# Editing a nanobody against a Bradyrhizobium response regulator

The nanobody covers a patch of a Bradyrhizobium response regulator where a strand runs beside a helix. Small nonpolar side chains, mostly alanine and valine, make up much of this surface, alongside a few polar and acidic ones. All structures and outcomes here are computed, so they are plausible forecasts that no experiment has checked.

Target sequence: MLRKRIGQSRRGRRRILIVDDHPLMRRGLAALISAEPDLIVCAEAATLQDGLVAIAVTQPDLVIADLSLIHGDGLELVREVRSRHRDLRILALSMHDSPLYVRRAFAAGADGYLAKHLMTETLLPAIRSVLRGETYGTPED

Starting nanobody: QLQLVESGGGLVQAGGSMRLSCAASRNTIINTVGWHRQAPGKQRELVAKISDDGTSYADSVKGRFTISRDNTKNTVYLQMNSLKVEDTAVYYCAAFDESTLLVYWGQGTQVTVSS

Structure prediction before any mutation:
Amino acid sequence: MLRKRIGQSRRGRRRILIVDDHPLMRRGLAALISAEPDLIVCAEAATLQDGLVAIAVTQPDLVIADLSLIHGDGLELVREVRSRHRDLRILALSMHDSPLYVRRAFAAGADGYLAKHLMTETLLPAIRSVLRGETYGTPED
Amino acid sequence: QLQLVESGGGLVQAGGSMRLSCAASRNTIINTVGWHRQAPGKQRELVAKISDDGTSYADSVKGRFTISRDNTKNTVYLQMNSLKVEDTAVYYCAAFDESTLLVYWGQGTQVTVSS
Repeated sequence: MLRKRIGQSRRGRRRILIVDDHPLMRRGLAALISAEPDLIVCAEAATLQDGLVAIAVTQPDLVIADLSLIHGDGLELVREVRSRHRDLRILALSMHDSPLYVRRAFAAGADGYLAKHLMTETLLPAIRSVLRGETYGTPED
Repeated sequence: QLQLVESGGGLVQAGGSMRLSCAASRNTIINTVGWHRQAPGKQRELVAKISDDGTSYADSVKGRFTISRDNTKNTVYLQMNSLKVEDTAVYYCAAFDESTLLVYWGQGTQVTVSS
């Protein structure tokens, strides 16, 4: 369904990978994104390793990377994606909004940073901003 | 939930051959299957991939390994020839399920290449 329907009218739909180890969070993110006519969820993953496989298989335009992955893998996911895919857009999600966490995410290669508690109203604008090549949520130094 | 079962691993002498199988519990939505391996202390690495778009191989196995598919049996194979001690690892199959948008893994099968 996804490839077939999207492949026939793929223009204008940007492909989003969600990496988050909480199944209900992934479903909530997917629901918000899939409601938009210009976006589609092309894959989901719960681990760093599954995320890297999904990128290779589905070639997303943007990865939403949860920094709270088990074993501290969230920042490592951002680093690994950036090292392998220079142009792939990365939006980091985190429970934290302190400037230190934000700076670490950008130093690892994120294009945007979003605190999860702001997600309901800011997720879609953040996705669209990052897809346009803009930076979202930079730290105030 | 999609389940994958690997078989065919074991002990083999260097220079030998072995065929691994990955059987899927469901038959209709899986476009892409890959074989991965993980040696002790190393990261899991993609070895070979098959999809509707063709096949690809890691440089370290190109010319020695062949991935193939039998859609009537929902099974993907990895033929491994000219095996080297460096090929020793646990081999896992992974499949992307287009209906769930998730990657699924088998339990893995040990391949040990002795000199």

Residues are numbered sequentially along each chain, not by an antibody scheme. On the target, the strand region spans Val41 to Ala45, and the helix presents Gln49, Asp50, Val53, Val57 and Thr58. The binder meets them through Phe96, Leu101, Leu102 and Val103 in its CDR3 loop, Thr32 in CDR1, and Arg44 and Trp105 in the framework. Each step edits the best design so far, called the incumbent.

## Step 1: F96Y

The binder's Phe96 rests against target Ala43, Val57 and Thr58, bridging strand and helix. What happens when tyrosine adds a hydroxyl to its ring?

Result: The edit is predicted to weaken binding greatly, and the starting design stays. The variant cannot be placed reliably on the target, so its contacts are unknown. A hydroxyl may be hard to accommodate in this largely nonpolar spot.

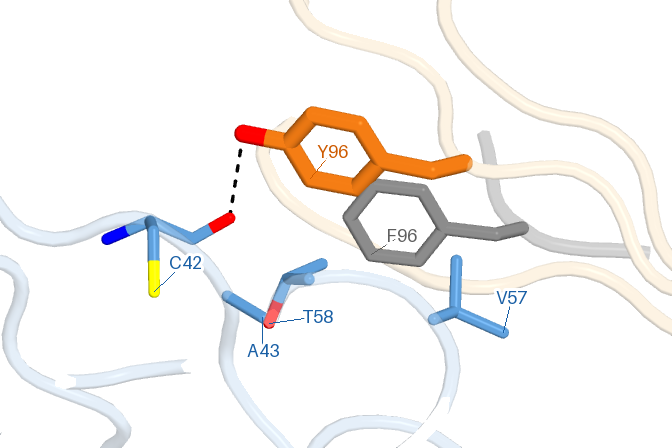
F96Y near target Cys42, Ala43, Val57 and Thr58, with the old side chain in gray, the new one in orange and target residues in blue. Each close-up shows one of several predicted models, with close polar atoms joined by dashes; only those that persist from model to model count as bonds in the text.

## Step 2: L102M

Leu102 in CDR3 lies against Glu44 on the target strand. How does an unbranched methionine fare there?

Result: Methionine is predicted to strengthen binding, and L102M enters the incumbent. Met102 touches the same Glu44, so no new partner explains the gain. Its flexible chain may fit more closely along the nonpolar stem of the glutamate.

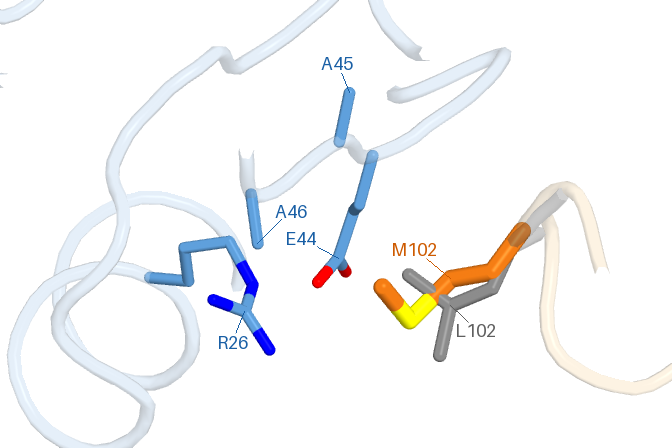
L102M beside target Arg26, Glu44, Ala45 and Ala46.

## Step 3: M102W

The binder's new Met102 contacts target Glu44. What does the broad double ring of tryptophan do in its place?

Result: This is predicted to weaken binding sharply, so methionine remains. No dependable arrangement of the complex emerges. A large, rigid ring probably cannot follow the strand as a slender chain can.

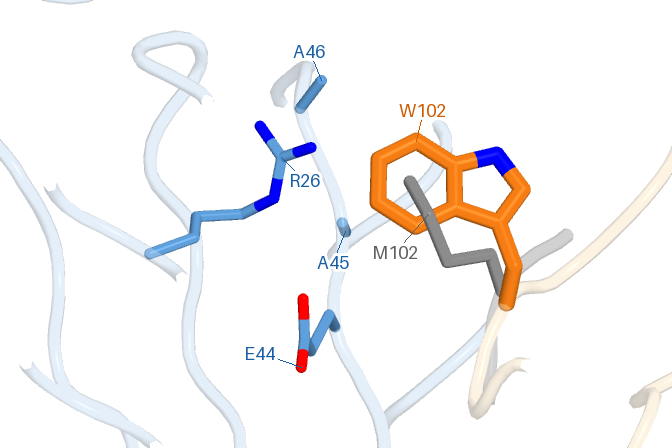
M102W with target Arg26, Glu44, Ala45 and Ala46.

## Step 4: S99L

Ser99 sits in CDR3 without lasting contact with the target. Does exchanging this small polar residue for leucine matter?

Result: S99L is predicted to strengthen binding and is carried forward with L102M. Leu99 makes no consistent target contact either, leaving the gain unexplained. An effect on the shape of the loop is one possibility.

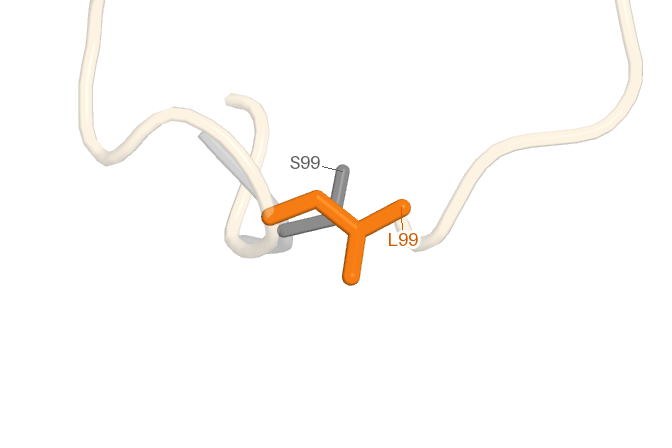
S99L, with no target residue near enough to be drawn.

## Step 5: T28D

Thr28 in CDR1 has no regular partner on the target. What follows when aspartate puts a negative charge there?

Result: The change is predicted to weaken binding and is dropped. Asp28 also lacks a partner, although the binder's His36 now touches target Val53. These contacts do not account for the loss, and they show that an added contact need not mean a better design.

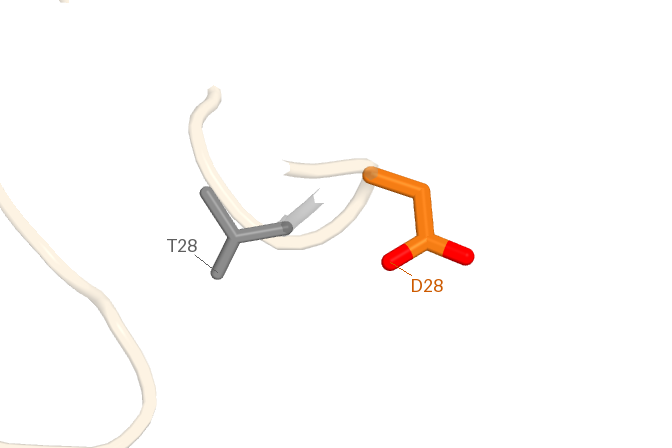
T28D, with the old binder laid onto the new pose and no target residue close enough to show.

## Step 6: L101D

Leu101 in CDR3 lies along target Val41, Cys42 and Ala43, and its backbone forms a hydrogen bond with that of Glu44. How does aspartate, similarly branched but charged, compare?

Result: Aspartate is predicted to weaken binding severely, and Leu101 is kept. The nanobody's position becomes uncertain. A carboxylate here would probably shed water without finding a compensating partner, and nearby target Glu44 may repel it.

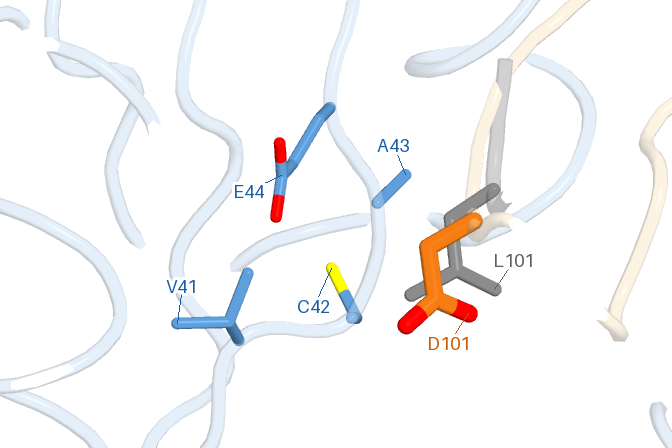
L101D beside target Val41, Cys42, Ala43 and Glu44.

## Step 7: F96Y

In the incumbent, now carrying S99L+L102M, Phe96 still touches target Ala43, Val57 and Thr58. What does tyrosine do in this setting?

Result: Again it is predicted to weaken binding greatly, and Phe96 stays. This time the contacts can be read: Tyr96 keeps the same neighbors and makes a hydrogen bond to the backbone of target Cys42, while the binder's Leu101 loses touch with Cys42. The new bond apparently fails to repay the cost of burying a hydroxyl and disturbing the adjacent packing.

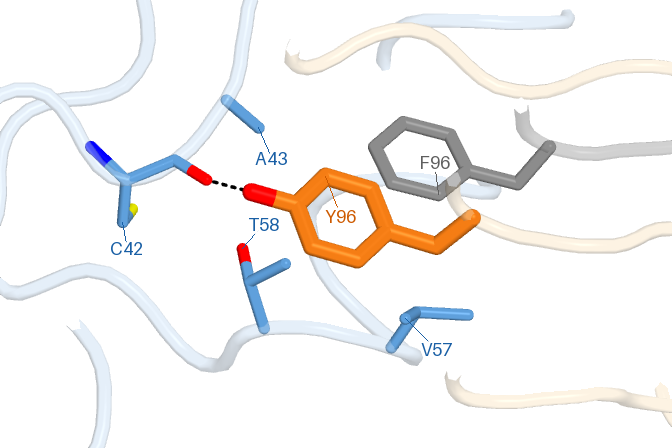
F96Y among target Cys42, Ala43, Val57 and Thr58.

## Step 8: V103Y

Val103 in CDR3 meets Val53 on the target helix. What is the effect of a larger, aromatic tyrosine?

Result: The edit is predicted to weaken binding by a wide margin and is set aside. The variant finds no well-defined place on the target. Valine against valine is a compact nonpolar pairing, which likely leaves too little room for a ring.

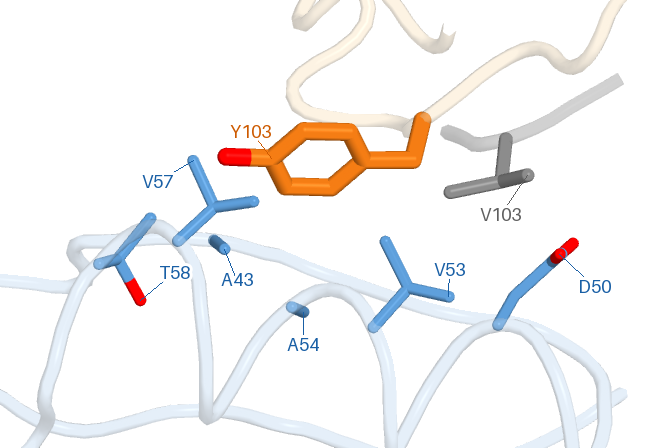
V103Y with target Ala43, Asp50, Val53, Ala54, Val57 and Thr58.

## Step 9: M102H

In the current incumbent, Met102 touches target Ala45 as well as Glu44. How does the polar ring of histidine behave here?

Result: Met102 stays, since histidine is predicted to weaken binding substantially. His102 retains Glu44 but not Ala45, the nanobody shifts, and its Trp105 parts from target Gln49. The shorter, stiffer side chain may seat the loop less well, with effects that reach the helix.

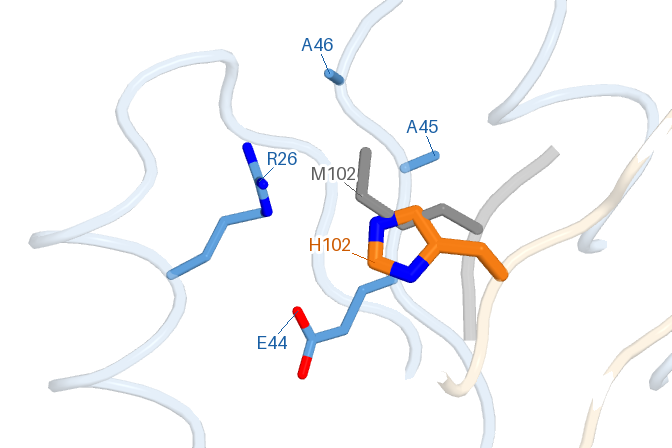
M102H near target Arg26, Glu44, Ala45 and Ala46.

## Step 10: M102G

What if the binder's Met102, lying against target Glu44 and Ala45, becomes glycine, the smallest and most flexible residue?

Result: Glycine is predicted to weaken binding drastically and is not adopted. There is no trustworthy structure to inspect. Removing the side chain presumably gives up packing along the strand and may also loosen CDR3.

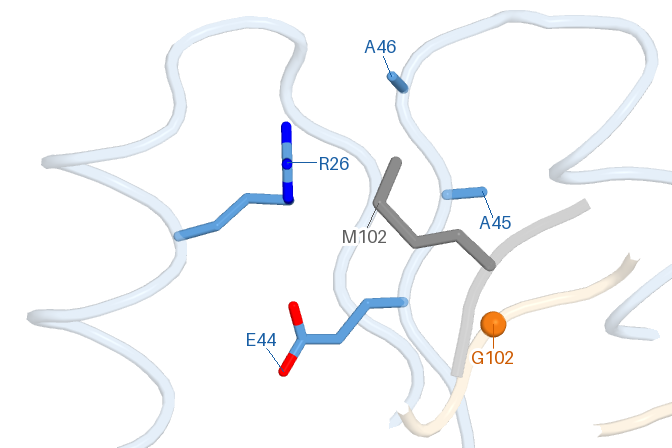
M102G alongside target Arg26, Glu44, Ala45 and Ala46.

## Step 11: F96I

The ring of the binder's Phe96 spans target Ala43, Val57 and Thr58. How does isoleucine, also nonpolar but smaller and branched, perform?

Result: F96I is predicted to weaken binding heavily, leaving the incumbent unchanged. Ile96 reaches Ala43 and Thr58 but not Val57, and the nanobody settles differently. Its Leu46 now meets target Ala56, and its Lys49 lies against Val57 and forms a hydrogen bond to that residue's backbone. Meanwhile, binder Leu101, Val103 and Trp105 lose target Cys42, Val53 and Gln49, respectively. This suggests that the reach and flat shape of phenylalanine help keep the rest of the interface aligned.

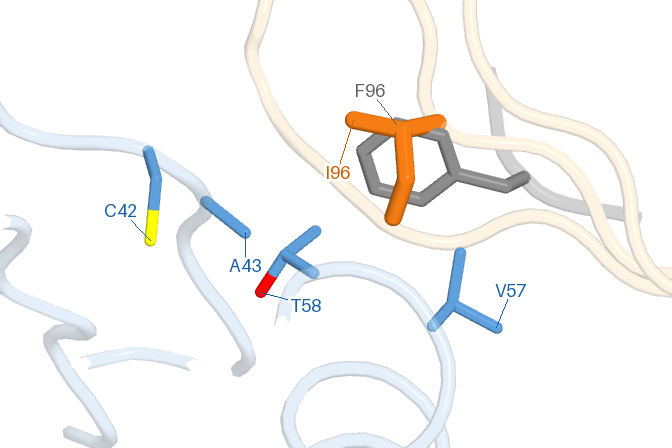
F96I with target Cys42, Ala43, Val57 and Thr58.

## Step 12: I29G

Ile29 in CDR1 makes no sustained contact with the target. What comes of trimming it to glycine?

Result: This edit is predicted to strengthen binding, so I29G joins S99L+L102M in the incumbent. Gly29 does not engage the target either, and the contacts offer no explanation. Glycine permits backbone angles that isoleucine disfavors, which might let CDR1 take a more suitable shape.

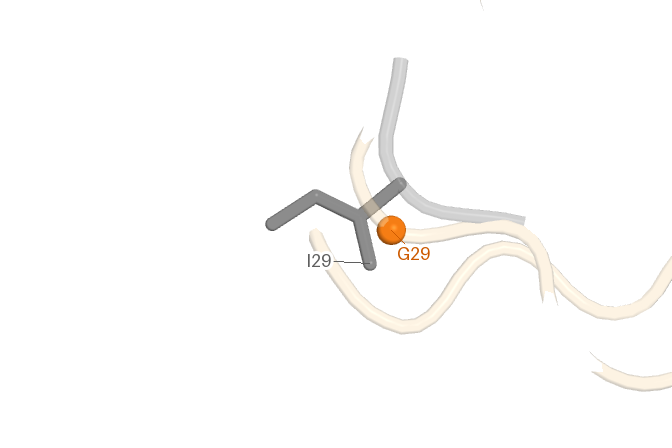
I29G, with no target residue within drawing range.

## Step 13: V103T

The binder's Val103 sits against target Val53. What happens with threonine, which keeps the shape but trades a methyl group for a hydroxyl?

Result: Even this small exchange is predicted to weaken binding greatly, and valine is retained. The way the two proteins meet becomes unclear. Because size hardly changes, polarity is the likely cause: the side chain of target Val53 offers a hydroxyl no hydrogen bond.

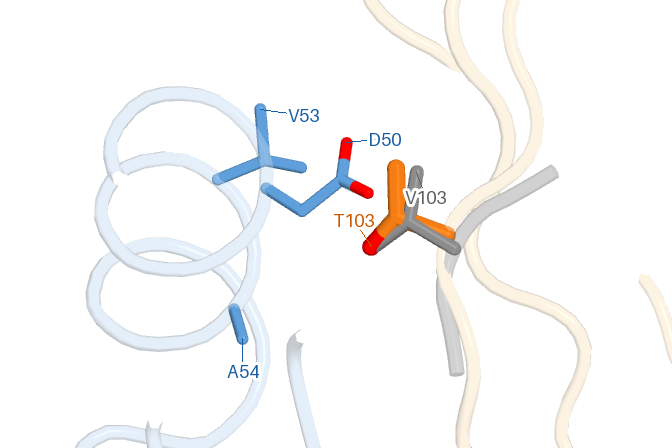
V103T beside target Asp50, Val53 and Ala54.

## Step 14: M102Y

The binder's Met102 runs along target Glu44 and Ala45. How does tyrosine, a ring tipped with a hydrogen bond donor, compare?

Result: The incumbent holds, as tyrosine is predicted to weaken binding sharply. No convincing placement is found. Together with tryptophan and histidine, this suggests that rigid rings fit poorly against this stretch of strand.

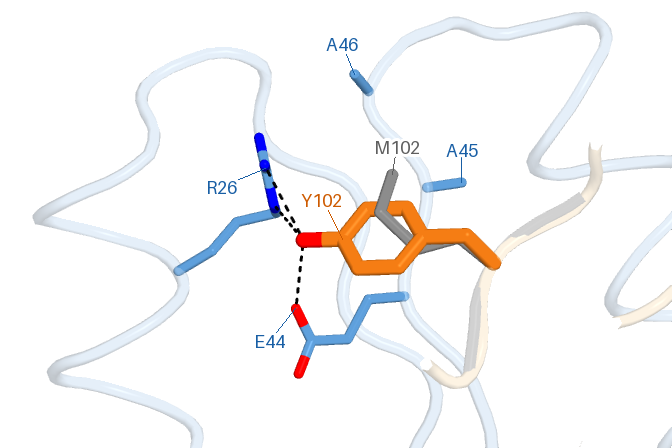
M102Y near target Arg26, Glu44, Ala45 and Ala46.

## Step 15: L101D

With I29G in place, the binder's Leu101 still covers target Val41, Cys42 and Ala43 and pairs its backbone with Glu44. What does aspartate do in this incumbent?

Result: As before, it is predicted to weaken binding severely and is discarded. The complex again lacks a reliable structure. The repeat supports the inference that this position needs nonpolar packing and is ill suited to a negative charge.

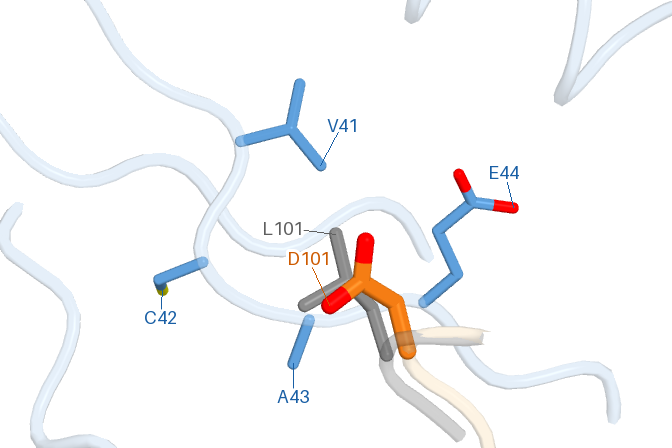
L101D laid onto the earlier design's pose, with target Val41, Cys42, Ala43 and Glu44.

## Step 16: V103H

The binder's Val103 contacts target Val53, a helical turn from Asp50. What is the effect of histidine, with its hydrogen-bonding ring?

Result: Histidine is predicted to weaken binding by a large amount, so Val103 remains. The variant's position is too uncertain to assign contacts. Histidine is both bulkier and more polar than valine, and may combine the drawbacks of tyrosine and threonine.

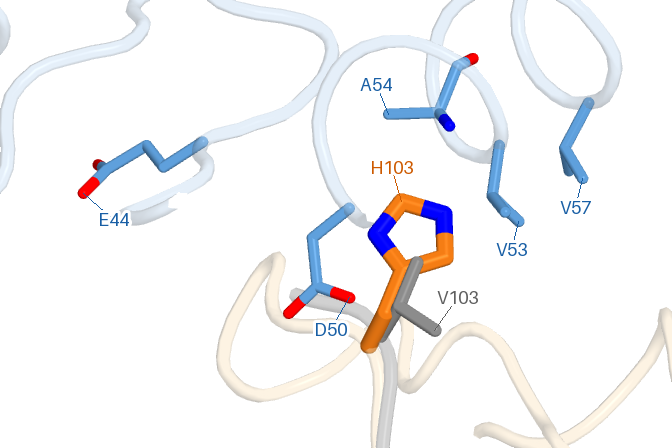
V103H laid onto the earlier design's pose, with target Glu44, Asp50, Val53, Ala54 and Val57.

## The final design: I29G+S99L+L102M

The best design overall carries I29G+S99L+L102M, a combination predicted to strengthen binding greatly relative to the start. Its interface is modelled with confidence and uses the same binder positions as the original.

Final nanobody: QLQLVESGGGLVQAGGSMRLSCAASRNTGINTVGWHRQAPGKQRELVAKISDDGTSYADSVKGRFTISRDNTKNTVYLQMNSLKVEDTAVYYCAAFDELTLMVYWGQGTQVTVSS

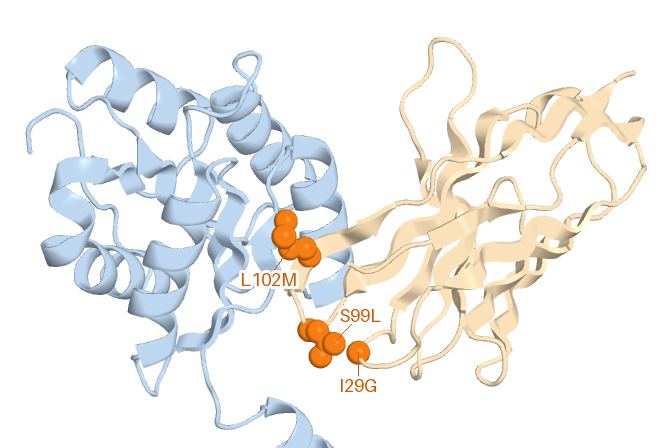
The whole final complex, with the target in pale blue, the binder in pale orange and the side chains that differ from the start as orange spheres.

## What does this target want from a binder?

The predictions favor closely fitted, nonpolar CDR3 side chains across the strand and helix. Position 96 prefers phenylalanine against target Ala43, Val57 and Thr58. Position 101 suits leucine, covering target Val41 to Ala43 while its backbone bonds to Glu44. Position 102 favors a flexible nonpolar chain along target Glu44 and Ala45, with methionine ahead of leucine, and position 103 favors a compact valine against target Val53.

Around this core, binder Thr32 meets target Val57, binder Arg44 meets Gln49, and binder Trp105 touches Gln49 and Val53 while forming a hydrogen bond with Asp50. These positions are never edited, so their preferences remain untested.

The predictions argue against a hydroxyl or a smaller branched chain at 96, a negative charge at 101, rings or glycine at 102, and polar or bulky residues at 103. New hydrogen bonds appear to be a poor trade when existing packing is lost. Outside the contact surface, the binder fares better with Gly29 and Leu99 and worse with Asp28, so loop positions that do not touch the target also deserve attention.